Student: The target is the NADH:ubiquinone oxidoreductase intermediate-associated protein 30 domain-containing protein from Aliiroseovarius crassostreae.

Target sequence: MKSGIRLERSSPLLISAFTQARNSPAFTEKRTQSINGRTENKTTTYLNALMPTVLKNDRGTFEFAYGQDLSSKIKALRRGPLTTALTLLVNGKQTNTGRFTLTFIQESSVKIGQCRYKTWVVKAEHFLNGRGTNPFVQHYSPELGISLGAIKLDADGTPLTSVEFDRISTVK

Starting minibinder sequence: MRPSLREILEELGAEAFEAVFDRFIDVGYDDMRRLFERFKARARRRGVELPEGYSFDDFLIDLMLEGDFPDSYPELRERLRRRR

A model of the two together, with the target as the first chain:
């Protein structure tokens, strides 16, 4: 029996299902959301909760290739930022190089349903040479190994919009 | 230095956003070049300067960076409507 985690927001609809293939350290998110009454699906693979690698939807395949897998260093994130080289590929073609940076902000928690989960608030920045940065903040759960929420920031660090969930369950 | 897609769309306004991005949700990769050419034509008609050498790949990257965060397009649409 395979197990995974499913996060849901009922309105507007957003479902993120996280599964890990047998004998693989990588995991996959399948996301379904309603936009303007239509359903959009996206698949994202991860080295870990903070490092997406391949994002695939109907409009293309986007890859973040990292110079280093930072998974073993995440425990040290509380002591200082982590950074690595970044290459962006669009449909298999290298388009940009840059830097990926993770910055620990604080400990926190999020409530989902009747449960409260300890999180780290972590800023993630994909800086691309010639384009700048696209920062966002994640509520990373060390216990669950996934992000339980996120906040998109503008270039000045001002919050634009957020993702919150109202239900968490297991996937069997 | 390089303007973001959000900044470009703020200059183009809500009507241009809706003309491009309401259809963006419905299109797959094969139609993306037509959407890109329509976006460029609309920017030209509105007198909005795109970055020098703005390519199809730039358009795809900008859409991914802005649009793959949940609710980003609905938030931007509402912001643009309030300004007008």
């Amino acid at each position: 029996m395979k197990s995974g985690i499913r996060l849901e927001r009922s309105s507007p609809l957003l479902i993120s299902a996280f599964t890990q293939a047998r004998n693989s350290p990588a995991f996959t998110e399948k996301r379904t959301q309603s936009i303007n009454g239509r359903t959009e699906n996206k698949t994202t693979t991860y080295l870990n909760a903070l490092m997406p690698t391949v994002l695939k939807n109907d409009r293309g395949t986007f890859e973040f290739a990292y110079g280093q897998d930072l998974s073993s260093k995440i425990k040290a994130l509380r002591r200082g930022p982590l950074t690595t080289a970044l290459t962006l590929l669009v449909n298999g073609k290298q388009t940009n190089t840059g830097r990926f940076t993770l910055t620990f902000i604080q400990e926190s928690s999020v409530k989902i349903g009747q449960c409260r989960y300890k999180t780290w608030v972590v800023k993630a920045e994909h800086f691309l040479n010639g384009r700048g940065t696209n920062p966002f903040v994640q509520h990373y759960s060390p216990e669950l190994g996934i992000s339980l929420g996120a906040i998109k920031l503008d270039a000045d660090g001002t919050p634009l919009t957020s993702v919150e969930f109202d239900r968490i369950s297991t996937v069997k | 230095m390089r303007p973001s897609l959000r900044e470009i769309l703020e200059e183009l306004g809500a009507e241009a956003f809706e003309a491009v991005f309401d259809r963006f949700i419905d299109v797959g990769y094969d139609d993306m070049r037509r959407l890109f050419e329509r976006f460029k034509a609309r920017a030209r008609r509105r007198g909005v300067e795109l970055p020098e050498g703005y390519s199809f790949d730039d358009f795809l990257i900008d859409l991914m960076l802005e649009g793959d965060f949940p609710d980003s397009y609905p938030e931007l649409r509402e912001r643009l409507r309030r300004r007008r």

Tutor: Every structure and outcome here is a computed prediction, not a laboratory measurement.

Student: Is binding to the target diminished in the F24L+S72R variant?

Tutor: Yes, predicted binding is greatly diminished. L24 still lies against target R59, and R72 reaches target T161, whereas serine only grazed target K152. But the binder shifts, and its F69 loses target A150 and I151. Either swap could be responsible, and the starting design stays.

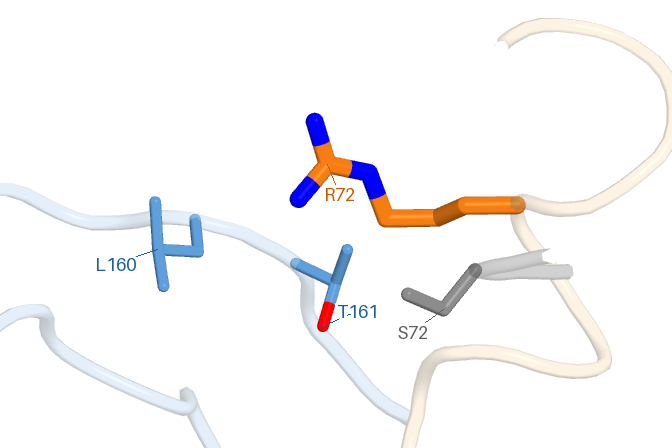
S72R near target L160 and T161, with the old binder overlaid on the new pose; the old side chain is gray, the new one orange and target residues blue. These views use one predicted model apiece and draw its polar contacts as dashes; some don't hold up in repeat predictions, and the text doesn't count them.

Student: What is the expected outcome of I61F relative to the starting design?

Tutor: Likely improved binding. In the binder's fourth helix, isoleucine touched target L88, V90, T95 and R131. Phenylalanine keeps L88 and R131 and trades the others for target F62, F64 and L128. The ring probably fills this hydrophobic, partly aromatic patch better. This becomes the best design so far.

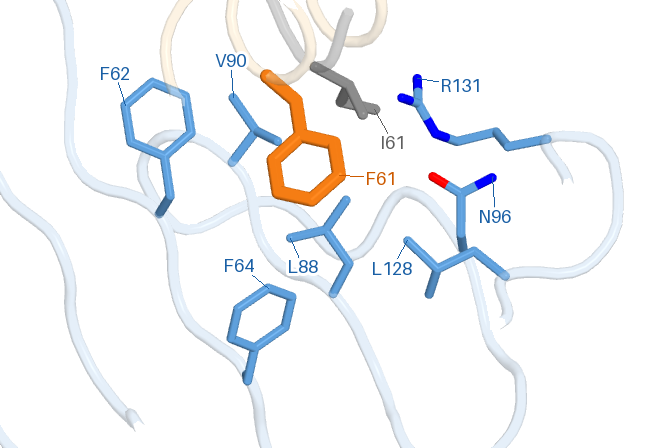
I61F among target F62, F64, L88, V90, N96, L128 and R131.

Student: Consider F21R+L60S. Does it raise, lower or preserve binding?

Tutor: It lowers predicted binding sharply, and the binder can no longer be placed with confidence. Before, F21 only brushed target N36, while L60 rested on target F62. Replacing both hydrophobic side chains may disturb the interface or the binder's own fold, but their effects can't be separated.

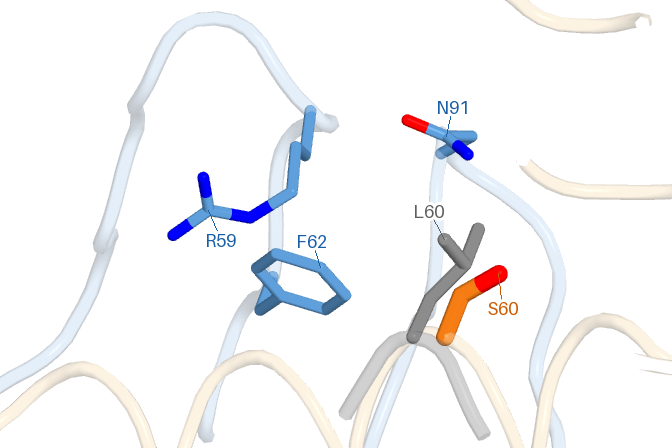
L60S with target R59, F62 and N91.

Student: So if I introduce F24E, does binding go down?

Tutor: Yes, it is predicted to drop steeply. F24, in the second helix, lay against target R59 and hydrogen-bonded to it through the backbone. Glutamate might seem a natural partner for arginine, yet it makes no lasting target contact. The site seems to prefer a ring to an opposite charge.

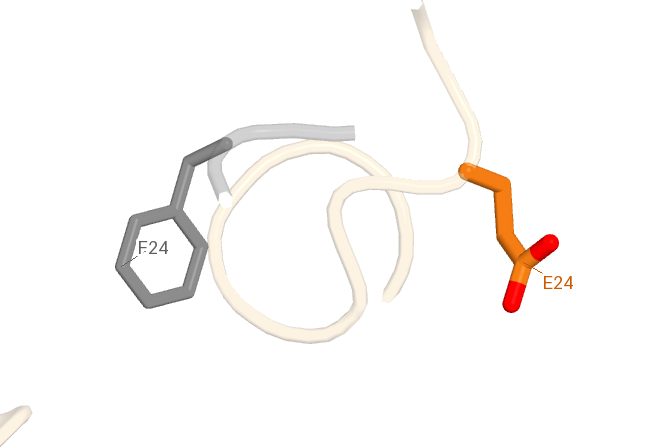
F24E, with the old binder overlaid on the new pose and no target residue close enough to draw.

Student: In deciding what to keep, should I expect F69Y+D71E to bind worse than the best design so far?

Tutor: Yes, far worse in the prediction. E71 preserves the aspartate's salt bridge to target R9. In the binder's loop, Y69 retains target F136, K152 and V163 but loses A150, I151 and S162. The added hydroxyl may fit poorly there, although neither swap is tested alone.

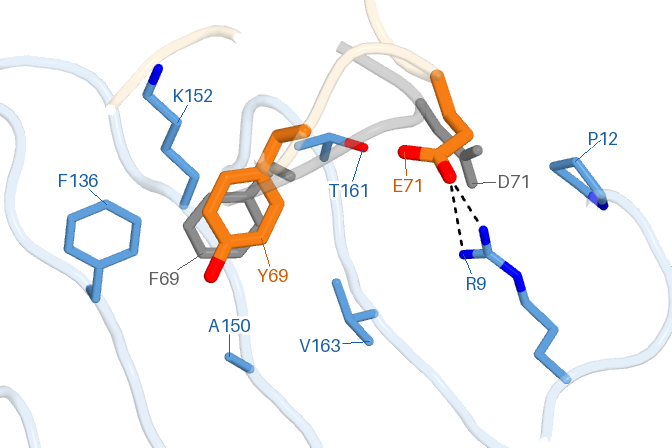
F69Y+D71E with target R9, F136, A150, K152, T161 and V163.

Student: In what direction, if any, would D58E+F61W move binding?

Tutor: Downward, by a large predicted margin. Binder E58 keeps the salt bridge to target R131. W61 still meets target F62, F64 and L88, but gives up L128 and R131. Tryptophan may be too bulky to sit as phenylalanine does, though the longer acid could also contribute.

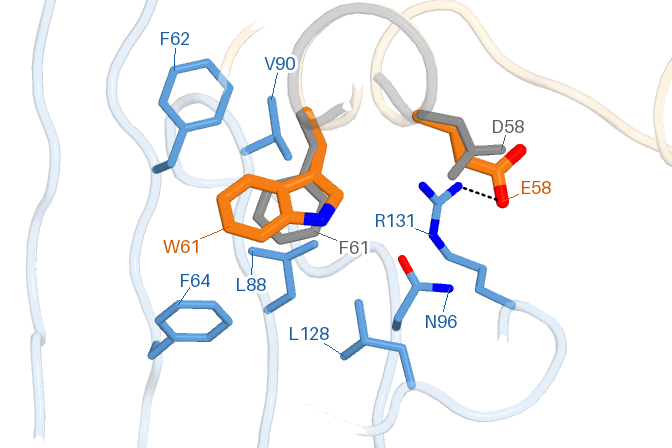
D58E+F61W with target F62, F64, L88, L128 and R131.

Student: Is binding diminished with P3K+Y73F?

Tutor: No, it is predicted to be enhanced. Loop position 3 has no stable target contact before or after. In the fifth helix, F73 loses the tyrosine's contact with target I35, which binder P74 now touches. These contacts don't really explain the gain. Both swaps join I61F in the best design so far.

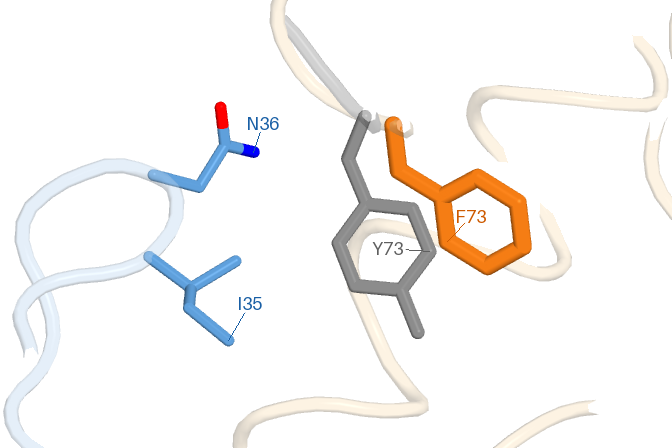
Y73F near target I35 and N36.

Student: What is the expected outcome of E66I against that new design?

Tutor: Likely much impaired binding. E66, in the fourth helix, formed a salt bridge with target K152, and isoleucine finds no steady partner. Nearby, binder F69 also loses target I151 and S162. The charge pair probably helps hold that loop in place.

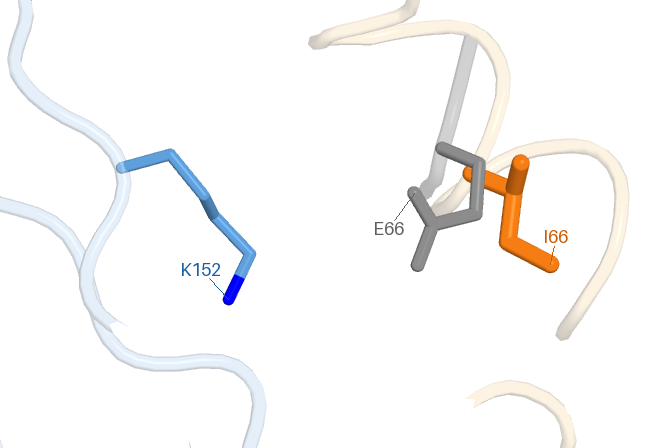
E66I beside target K152.

Student: Take Y29H. Does it raise, lower or preserve binding?

Tutor: It preserves predicted binding. Either ring at this third-helix position only skims target D58, R59 and N91, so there seems little to gain or lose. The swap isn't carried forward.

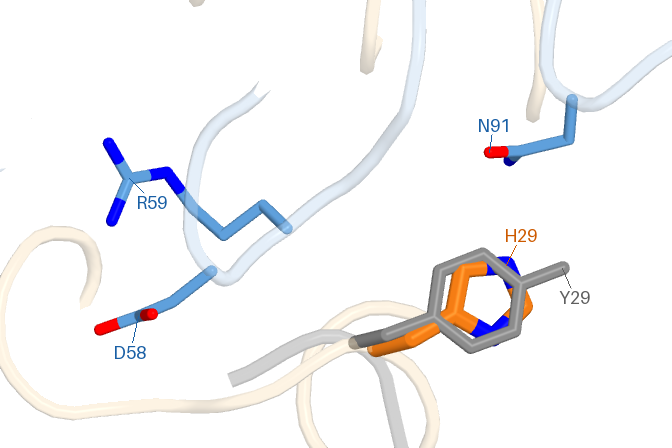
Y29H near target D58, R59 and N91.

Student: If I introduce P70Q+P74L, does binding go down?

Tutor: Yes, modelled binding drops a long way. Q70 keeps the proline's contacts with target Q33 and I35, adding target P12 and a hydrogen bond to the backbone of target S34. L74 loses target I35 and hardly reaches N36. The prolines' rigidity may matter more than the added contacts, but the loss can't be assigned to either.

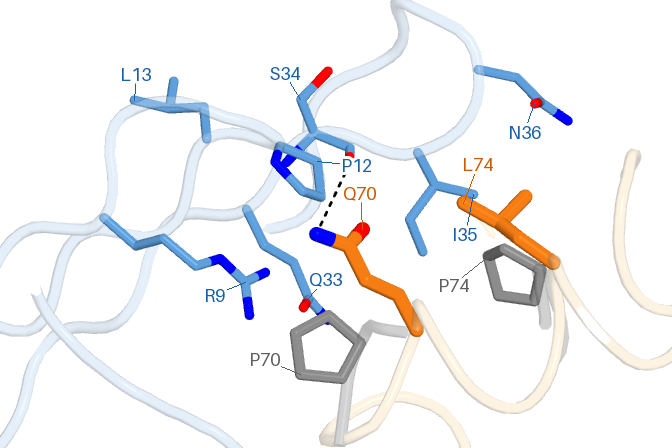
P70Q+P74L with target P12, Q33, S34, I35 and N36.

Student: Should F24Y+R77F bind worse than the best design so far?

Tutor: No, it is expected to bind about the same. Y24 leans on target R59 as phenylalanine did, consistent with a ring suiting that spot. In the fifth helix, F77 gives up only a marginal contact with target N36. Neither swap is adopted here.

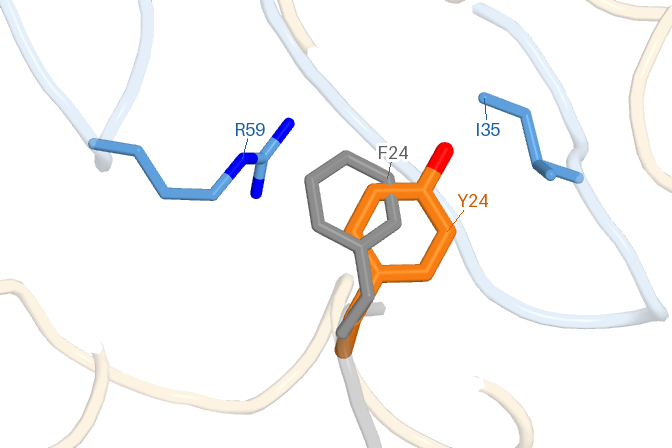
F24Y with target I35 and R59.

Student: Which way, if any, would D57F move binding?

Tutor: Far downward, by prediction, leaving no reliable bound arrangement. D57, in the fourth helix, sat against target V90 and T95 and formed a salt bridge with target K93. A bulky, neutral ring can't pair with that lysine and may not fit the space.

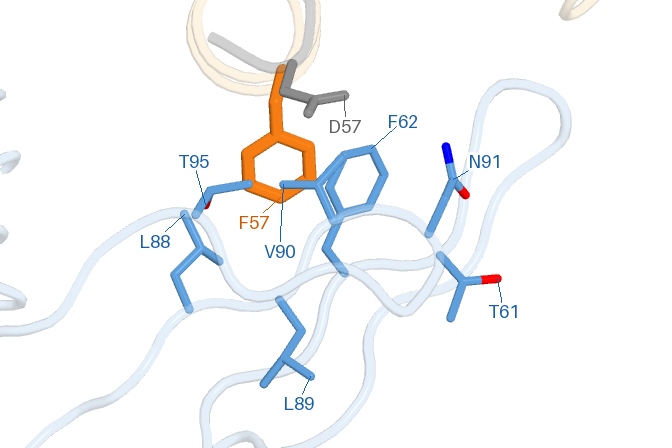
D57F overlaid on the earlier design's pose, near target F62, L88, V90, N91 and T95.

Student: Is binding diminished in the F21I variant?

Tutor: No, predicted binding is undiminished. Both side chains at this second-helix position scarcely reach target N36, which may be why another hydrophobic residue serves as well. Binder P74 loses target I35 without evident cost. F21 stays.

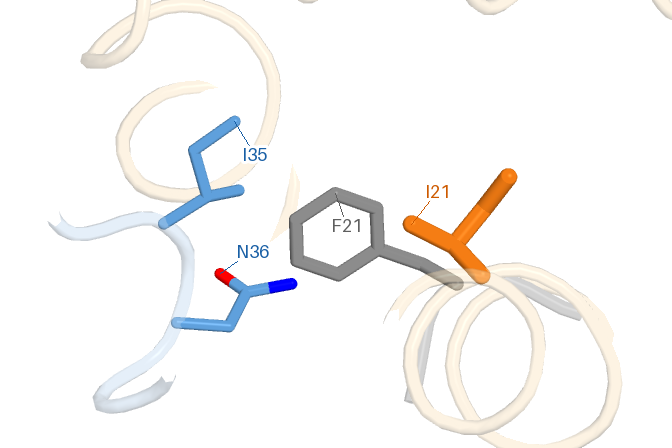
F21I near target I35 and N36.

Student: What should I expect from D68R relative to the best design so far?

Tutor: Likely comparable binding, despite the reversed charge. At the end of the fourth helix, arginine loses the salt bridge to target K42 but keeps the backbone hydrogen bond to target R31 and touches target L55. The backbone of binder G67 now bonds to K42, perhaps compensating. D68 stays.

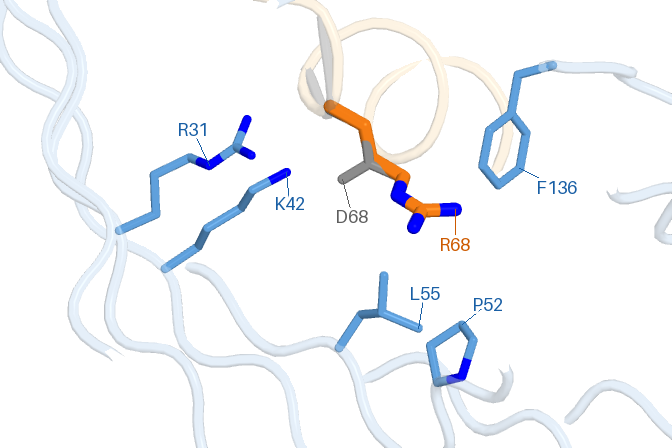
D68R with target R31, K42, P52, L55 and F136.

Student: Consider F24Y+D68Q. Is binding raised, lowered or preserved?

Tutor: Preserved, according to the prediction. Y24 now makes only glancing contact with target I35 and R59. Q68 replaces the salt bridge to target K42 with a hydrogen bond, and its backbone still holds target R31. The best design so far is unchanged.

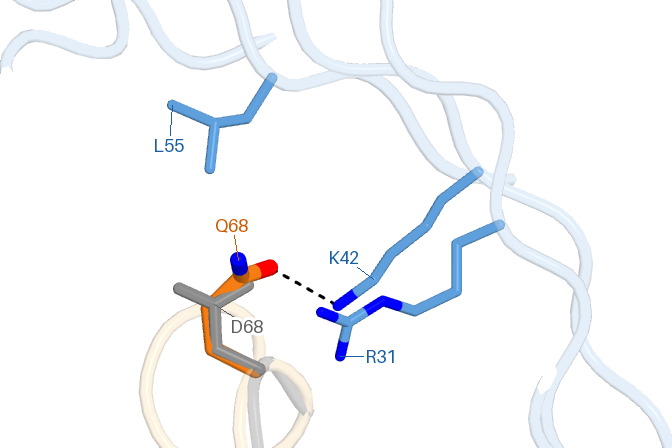
D68Q with target R31, K42 and L55.

Student: So if I introduce I25L+D68M, does binding go down?

Tutor: No, it is predicted to hold steady. L25, in the second helix, meets target I35 and R38 just as isoleucine did. M68 exchanges the salt bridge for nonpolar contact with target L55 and F136. Its backbone bond to target R31 survives again, and may matter more than the side chain. Neither swap is kept.

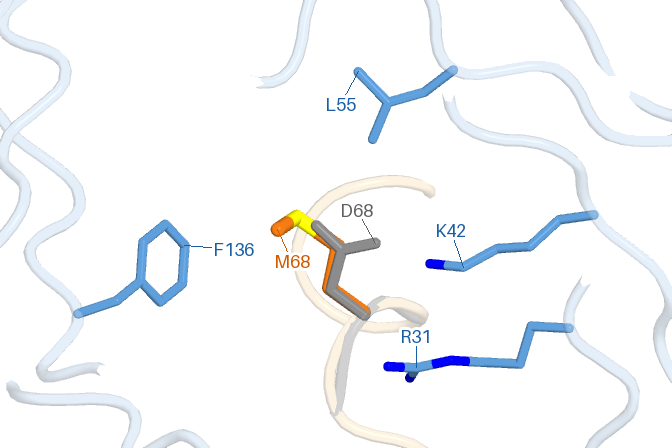
D68M with target R31, K42, L55 and F136.

Student: For choosing what to keep, should I25F+Y29F bind worse?

Tutor: No, computed binding is about the same. F25 keeps target I35 and trades target R38 for N36, while F29 settles against target R59, which tyrosine only skimmed. These rearrangements bring no clear gain, so the best design so far stands.

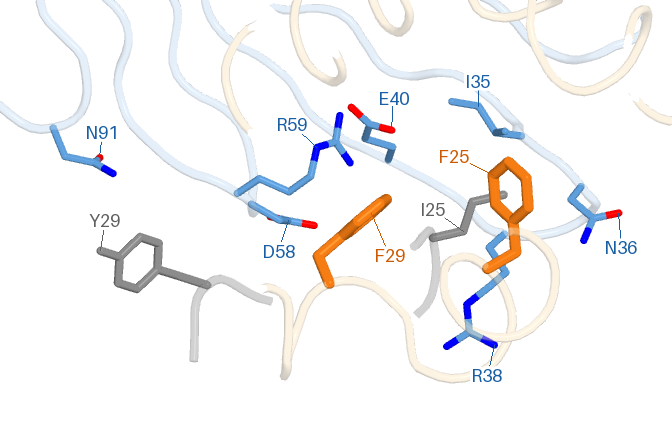
I25F+Y29F with target I35, N36, R38, D58 and R59.

Student: In what direction, if any, would F24Y+M64A move binding?

Tutor: Upward, in the prediction. Y24 keeps the contact with target R59. In the fourth helix, A64 still touches target F62 but loses the methionine's reach to target L55. Meanwhile binder R23 meets target R38, and the backbone of binder G67 bonds to target K42. A smaller side chain might let the helix settle differently, and F24Y brought no gain in its earlier pairings. Still, neither swap appears alone, so the credit goes to the pair, and both are kept.

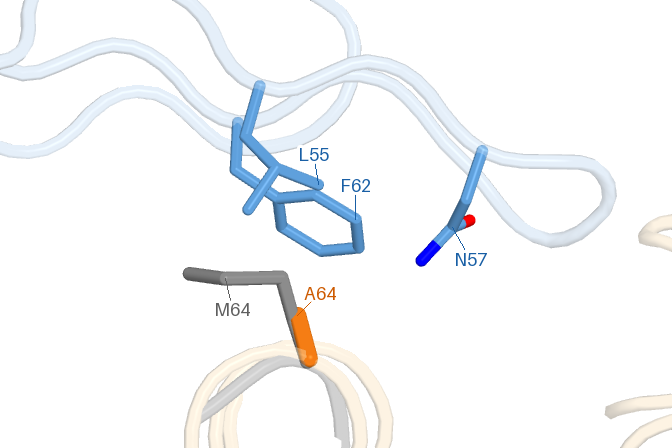
M64A with target L55, N57 and F62.

Student: Which design is best overall?

Tutor: That last variant, carrying P3K+F24Y+I61F+M64A+Y73F. It is predicted to bind far better than the start, and its interface is modelled with confidence.

Final sequence: MRKSLREILEELGAEAFEAVFDRYIDVGYDDMRRLFERFKARARRRGVELPEGYSFDDFLFDLALEGDFPDSFPELRERLRRRR

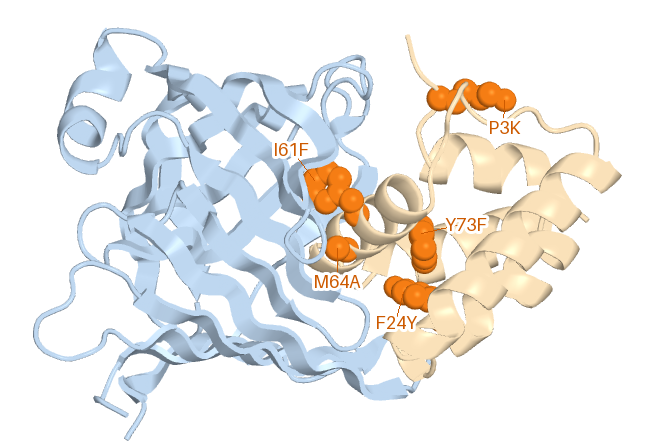
The final complex, with the target pale blue, the binder pale orange and side chains that differ from the start as orange spheres.

Student: What does this target want from a binder?

Tutor: The predictions favor a fourth helix with a hydrophobic center and acidic edges. Phenylalanine at binder position 61, against target F62, F64, L88 and L128, is the one improvement traced to a single swap. Beside it, binder L60 and A64 touch target F62. Binder D57 and E66 pair with target K93 and K152, and a hydrophobic replacement for either fares badly. Binder D58 and D62 pair with target R131.

Beyond that helix, they favor keeping binder F69 against target F136, A150 and I151, the prolines at 70 and 74 by target I35, and phenylalanine or tyrosine at 24 against target R59. Binder position 68 accepts varied side chains while its backbone holds target R31, and positions 21, 25 and 29 tolerate broadly similar residues.

They argue against glutamate at 24. Tryptophan at 61, tyrosine at 69, polar residues at 21 and 60, and replacing the prolines at 70 and 74 also look best avoided, though that evidence comes only from paired swaps.